Student: What is the target, and where does the binder sit?

Tutor: It is an ArsR/SmtB family transcription factor from Micrococcales. The site is a largely helical surface formed by stretches far apart in its sequence. All structures and binding effects discussed here are computed predictions, not experimental measurements.

Student: The target sequence is: MNADMQARDLELVGEAVEVFRLLADETRLRVLCLLLDAELTVGELAERLDRPAPGVSQHLARLRRGRLVATRRDGHHVHYSIADDHAAQMVTDALRHAEHGQGGTPRHHQFDAADSLSAPATQVAP

The starting minibinder, 66 residues long, is: SSRERLVELLISYFLRVLEQAPPETRERLIRAFGIEYERQAAALPGEARERIRREFRARLERVLAQ

Here is the predicted structure of the unmutated complex.
């Protein structure tokens, strides 16, 4: 019992920290924000981010290994999207400033994710 | 700034994880996230770093009191 619970606890901590590390990069967050609203190729992401495609591809590979994005092949191109509704909710929650001890109107904690989006937030759920 | 907002976002994510975590895992989570938080916060100007640390500590104490 104790050994099983300790092993499970270590696994849960490891998983949470891995997601934290994936989110702790401004370019990866901007990628995730863009993918909340659309399914995009690496070229489209690179263009919107104004960054070289190889670097964006490396970020996408990390996000895919972390199960935050998924791929769909369409002939010659790979399209990236948020992996599922769970991942989408997790990214959305991370972008929101949690108000767990609300003592008043909080200052808006704005991540410049809006700079990576050309339109207001839209529904992403299928 | 962008880094200031990134650090605040990471704090919000961490606090949500901590609220949902079994109580016996909380100390490990605080320790593990603390390492990455310090790495990201080190890039902040001293005034912003101190303000964010103070706010983080207050929010953390409220979560742990629940």
């Amino acid at each position: 019992m104790n050994a099983d619970m300790q092993a499970r606890d270590l696994e849960l901590v490891g998983e949470a920290v891995e997601v934290f590390r994936l989110l702790a990069d401004e370019t990866r967050l901007r990628v995730l924000c863009l993918l909340l609203d659309a399914e995009l190729t690496v070229g489209e992401l690179a263009e919107r981010l104004d960054r070289p495609a190889p670097g964006v591809s490396q970020h996408l590979a990390r996000l895919r290994r972390g199960r935050l994005v998924a791929t769909r092949r369409d002939g010659h191109h790979v399209h990236y999207s948020i992996a599922d509704d769970h991942a989408a909710q997790m990214v959305t929650d991370a972008l929101r400033h949690a108000e767990h001890g609300q003592g008043g109107t909080p200052r808006h904690h704005q991540f410049d994710a809006a700079d990576s989006l050309s339109a207001p937030a839209t529904q992403v759920a299928p | 700034s962008s880094r200031e907002r990134l650090v605040e976002l990471l704090i919000s994510y961490f606090l949500r994880v901590l609220e949902q975590a079994p109580p016996e895992t909380r100390e490990r989570l605080i320790r593990a996230f603390g390492i990455e938080y310090e790495r990201q916060a080190a890039a902040l100007p001293g005034e912003a770093r101190e303000r964010i640390r103070r706010e983080f500590r207050a929010r953390l104490e409220r979560v742990l009191a629940q």

What does the binder mutation S12R, in helix 1, do?

Tutor: Predicted binding is essentially unchanged, so the parent sequence, our best so far, keeps serine. Ser12 only grazes the target's His97. Arg12 lies against it and forms a hydrogen bond in a shifted pose, but an added contact need not be a net gain.

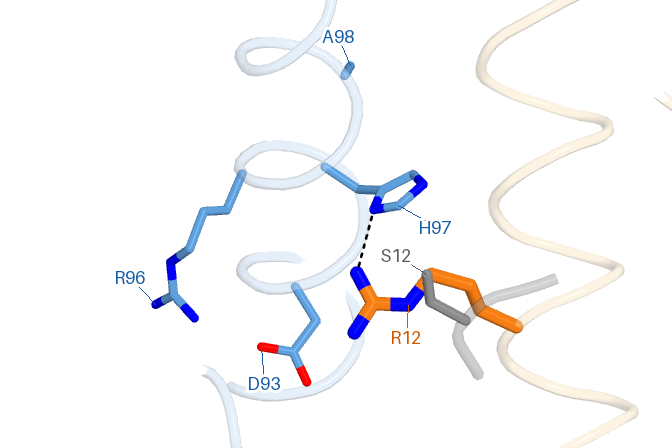
S12R near target Asp93, Arg96, His97 and Ala98, with the old side chain gray, the new one orange and target residues blue. Only one of the repeated predictions is pictured each time, with dashes for its possible hydrogen bonds; the discussion ignores those that don't recur across predictions.

Student: What about L9A in helix 1 with T25V in helix 2?

Tutor: This mutant is predicted to bind more tightly and becomes the parent sequence. Leu9 contacts the target's Leu29, Ala94 and Leu95, while the smaller Ala9 keeps only Ala94. Val25, like threonine, rests against target Asp9. The binder shifts, perhaps settling more comfortably, but neither mutation can be credited alone.

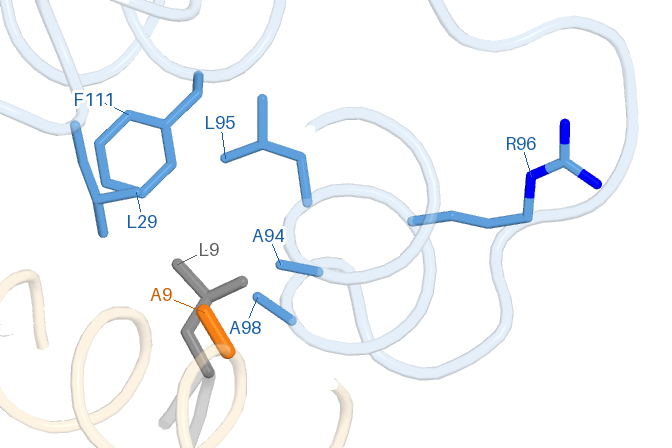
L9A beside target Leu29, Ala94 and Leu95.

Student: And S2G, at the start of helix 1?

Tutor: Expected affinity stays about level, and Ser2 remains. Serine just brushes the target's Glu26, and glycine brushes Glu26 and Leu117, so little seems to be at stake.

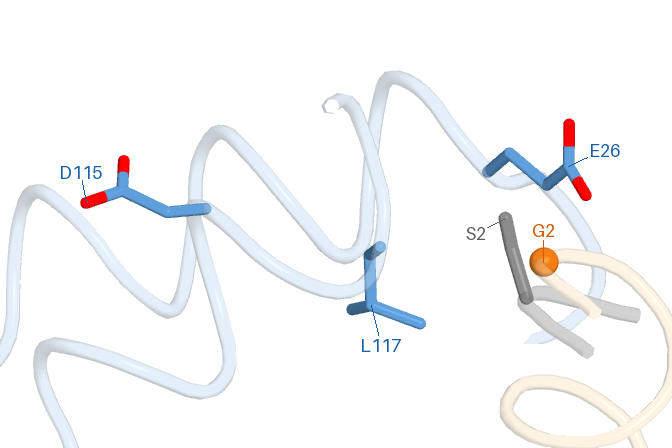
S2G near target Glu26, Asp115 and Leu117.

Student: How does L6F, a turn further along, fare?

Tutor: It is predicted to impair binding severely and is dropped. Leu6 nestles against the target's Ala24, Asp25, Glu26 and Leu29, whereas the mutant cannot be placed reliably. The rigid aromatic ring may be too bulky for that space.

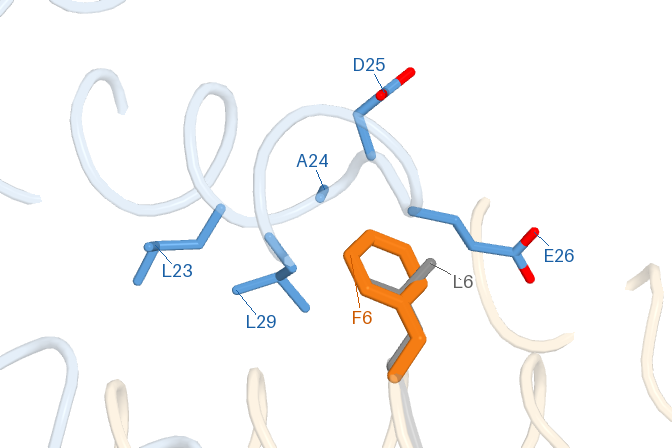
L6F overlaid on the parent's pose, with target Ala24, Asp25, Glu26 and Leu29.

Student: What happens with E24V in helix 2?

Tutor: Predicted binding is improved, and Val24 is carried forward. Glu24 puts a negative charge near the target's Asp9. Valine hardly reaches that residue, so relief of repulsion is the likely benefit. Binder Val25 also gains contact with target Val13, while binder Glu36 loses target Arg21.

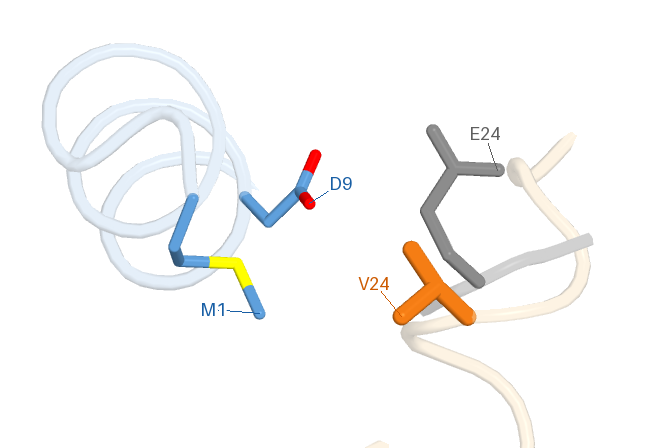
E24V with target Met1 and Asp9.

Student: And F33H, in the same helix?

Tutor: It is a far poorer predicted binder. Phe33 lies against the target's Phe20, and with histidine no dependable arrangement emerges. A smaller, more polar ring probably suits that hydrophobic partner less.

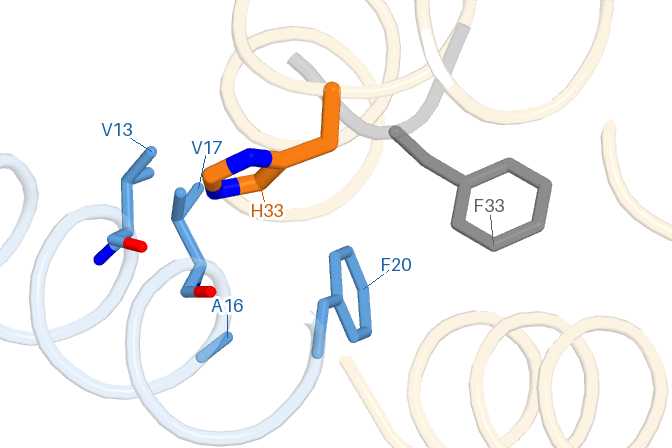
F33H overlaid on the parent's pose, with target Val13, Ala16, Val17 and Phe20.

Student: What does F33N do there?

Tutor: It is expected to reduce affinity greatly, so Phe33 stays. Asn33 still meets target Phe20 and hydrogen-bonds to the backbone of target Val17. The binder moves, gaining some contacts but losing those from its Ser2, Leu6 and Ala9 to the target's Glu26, Ala24 and Ala94, respectively. Both replacements suggest that this position needs a large nonpolar side chain.

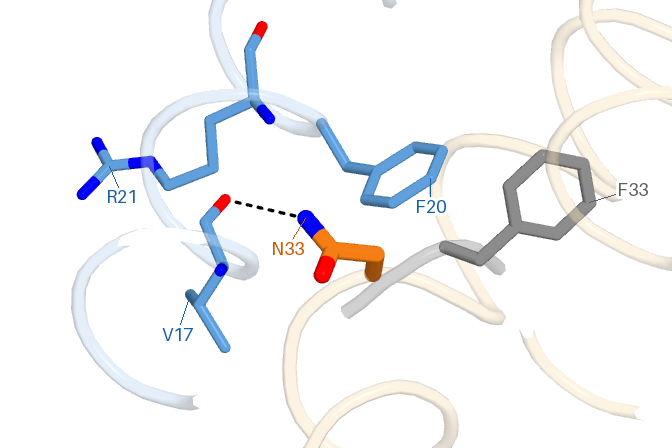
F33N with target Val17, Phe20 and Arg21, the parent overlaid on the mutant's pose.

Student: What about E8D with Y13F, both in helix 1?

Tutor: Predicted binding is sharply reduced, and neither is kept. Glu8 rests on the target's Ala98, while the shorter Asp8 only skims His97 and Ala98. Although the pose shifts, Phe13 retains tyrosine's contacts with target Val19, Phe20, Leu23 and Met90. This pair alone cannot tell us which mutation is responsible.

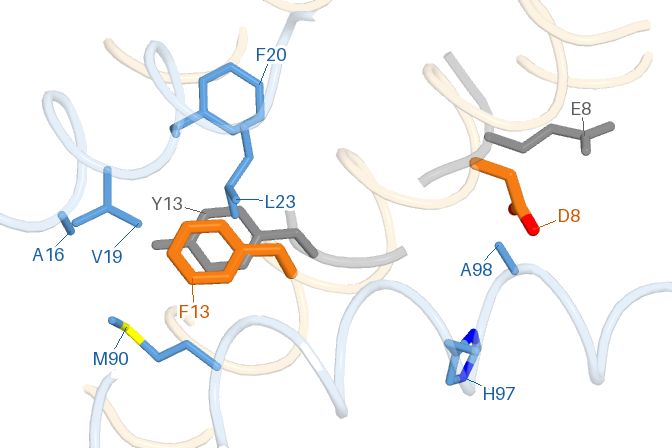
Y13F and E8D with target Val19, Phe20, Leu23, Met90, His97 and Ala98.

Student: And Y13Q?

Tutor: That mutant is predicted to bind much more weakly and is discarded. Tyr13 spans target Val19, Phe20, Leu23 and Met90, linking both stretches of the site. Glutamine yields no trustworthy placement, plausibly because it lacks the ring's broad packing surface.

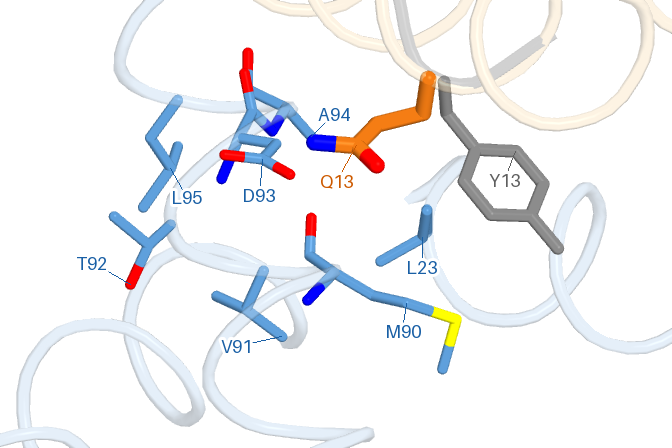
Y13Q overlaid on the parent's pose, with target Leu23, Met90, Asp93 and Ala94.

Student: What about Y13F by itself?

Tutor: It too is predicted to impair binding greatly, so Tyr13 stays. Phenylalanine touches the same target residues, so the contacts do not explain the loss. The hydroxyl, the only chemical difference, appears to matter, though no hydrogen-bond partner is evident. This mutation could account for the double mutant's decline without E8D.

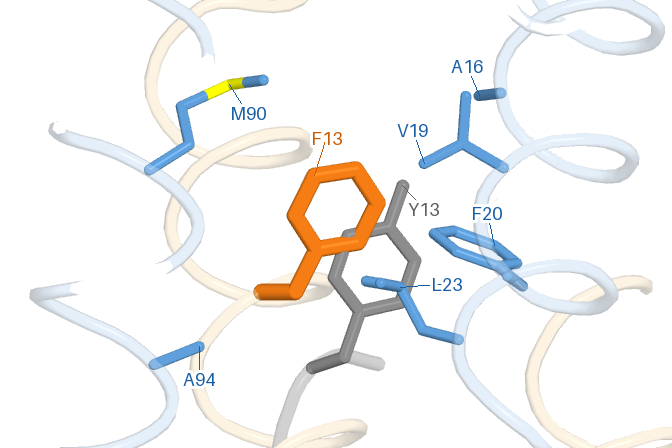
Y13F among target Val19, Phe20, Leu23 and Met90.

Student: How do L10N and F14N in helix 1 fare with A32G in helix 2?

Tutor: Together they are expected to reduce affinity drastically, and none is retained. In the parent sequence, Leu10 meets target Leu23 and Ala24, Phe14 meets target Phe20, and Ala32 grazes target Val17. The mutant has no convincing bound position. Polar amides may spoil hydrophobic packing and glycine may loosen the helix, but their shares cannot be separated.

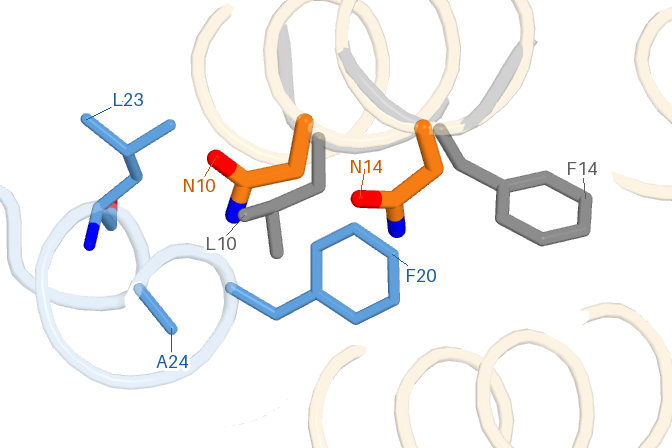
L10N and F14N overlaid on the parent's pose, with target Phe20, Leu23 and Ala24.

Student: And L29I, in the binder's helix 2?

Tutor: It is a poorer predicted binder, so leucine stays. The binder's Leu29 sits against target Val13, which isoleucine scarcely reaches in the shifted pose. Branching closer to the backbone probably fits this spot less well.

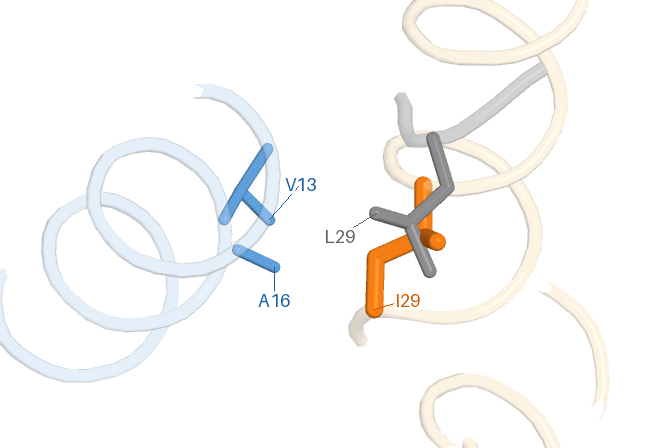
L29I beside target Val13 and Ala16.

Student: What does L6I do in helix 1?

Tutor: It is predicted to improve binding and joins the parent sequence. Leu6 currently contacts target Ala24, Glu26 and Leu29; Ile6 trades Leu29 for Asp25. As the binder shifts, its Ser2, Ala9 and Tyr13 gain packing against target Glu26, Leu29 and Ala16, respectively, while its Leu10 loses target Leu23 and Ala24. Taken with L6F, this suggests a preference for a compact aliphatic side chain.

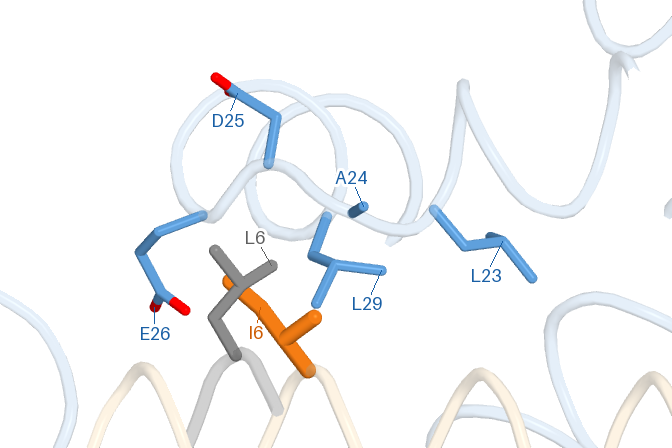
L6I beside target Ala24, Asp25, Glu26 and Leu29.

Student: And R5L, next door?

Tutor: This mutation is expected to enhance affinity and is kept. Arg5 leans on target Ala98. With a change of pose, Leu5 reaches target Leu29, Ala94 and Leu95, the patch that binder Leu9 covers in the starting design. A nonpolar side chain plausibly matches that surface better than a charged one.

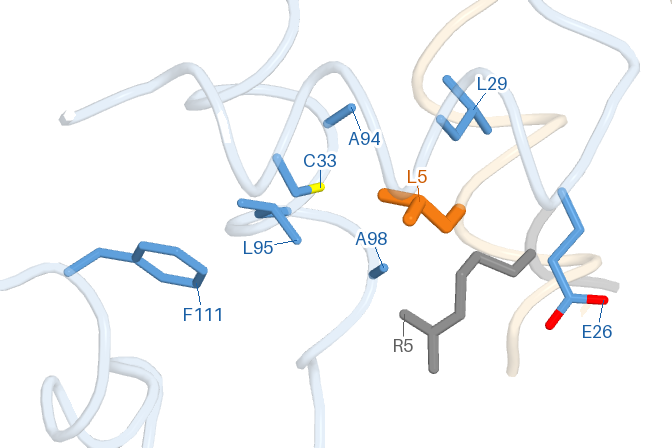
R5L with target Leu29, Ala94, Leu95 and Ala98.

Student: What if L5S follows?

Tutor: Predicted binding is greatly reduced, so Leu5 remains. Serine loses that patch and only brushes target Ala98 as the binder moves. This supports the idea that leucine helps through hydrophobic packing, beyond simply removing arginine's charge.

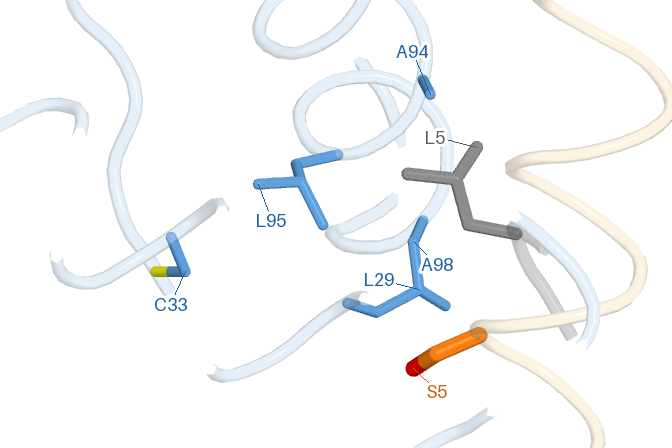
L5S with target Leu29, Ala94, Leu95 and Ala98.

Student: What about G34S and E36I in helix 2, with F56L in helix 3?

Tutor: The mutant is a better predicted binder, and all three are kept. Ile36, like glutamate, contacts target Phe20 and Ala24, and may suit those nonpolar residues better. Binder positions 34 and 56 have no consistent target contact before or after, but could influence the fold. The pose also changes, and no single mutation can take the credit.

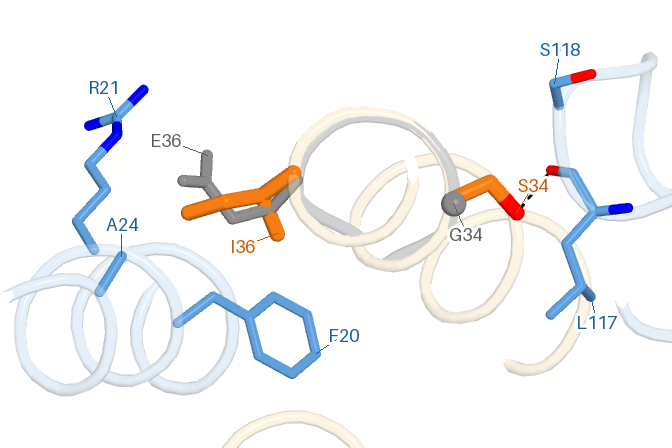
E36I and G34S with target Phe20, Arg21 and Ala24, the parent overlaid on the mutant's pose.

Student: Which design is best overall?

Tutor: That last mutant, which is predicted to bind far more tightly than the start, with a confidently modelled interface. It carries R5L, L6I, L9A, E24V, T25V, G34S, E36I and F56L, and its sequence is: SSRELIVEALISYFLRVLEQAPPVVRERLIRAFSIIYERQAAALPGEARERIRRELRARLERVLAQ

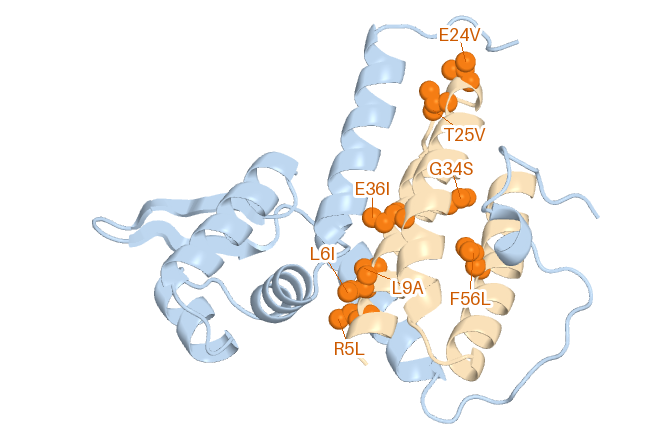
The final complex, with the target pale blue, the binder pale orange and side chains that differ from the start as orange spheres.

Student: So what does this target want from a binder?

Tutor: The predictions favor a closely fitted, mostly hydrophobic face on helices 1 and 2. Binder Tyr13, hydroxyl included, sits against target Val19, Phe20, Leu23 and Met90. The binder's Phe33 joins its Leu10, Phe14 and Ile36 around target Phe20. Leucine is favored at binder position 5 for target Leu29, Ala94 and Leu95, isoleucine at 6 for the target's Ala24 and Asp25 loop, and leucine at 29 for target Val13. Binder Arg16 adds a salt bridge to target Asp93, though no mutant tests it.

They disfavor a negative charge at binder position 24 near target Asp9, a bulky ring at 6, polar replacements at 5 or 33, and exchanging Tyr13 for glutamine or phenylalanine. Shape counts alongside hydrophobicity, since the same leucine-to-isoleucine swap is predicted to improve binding at position 6 and impair it at 29.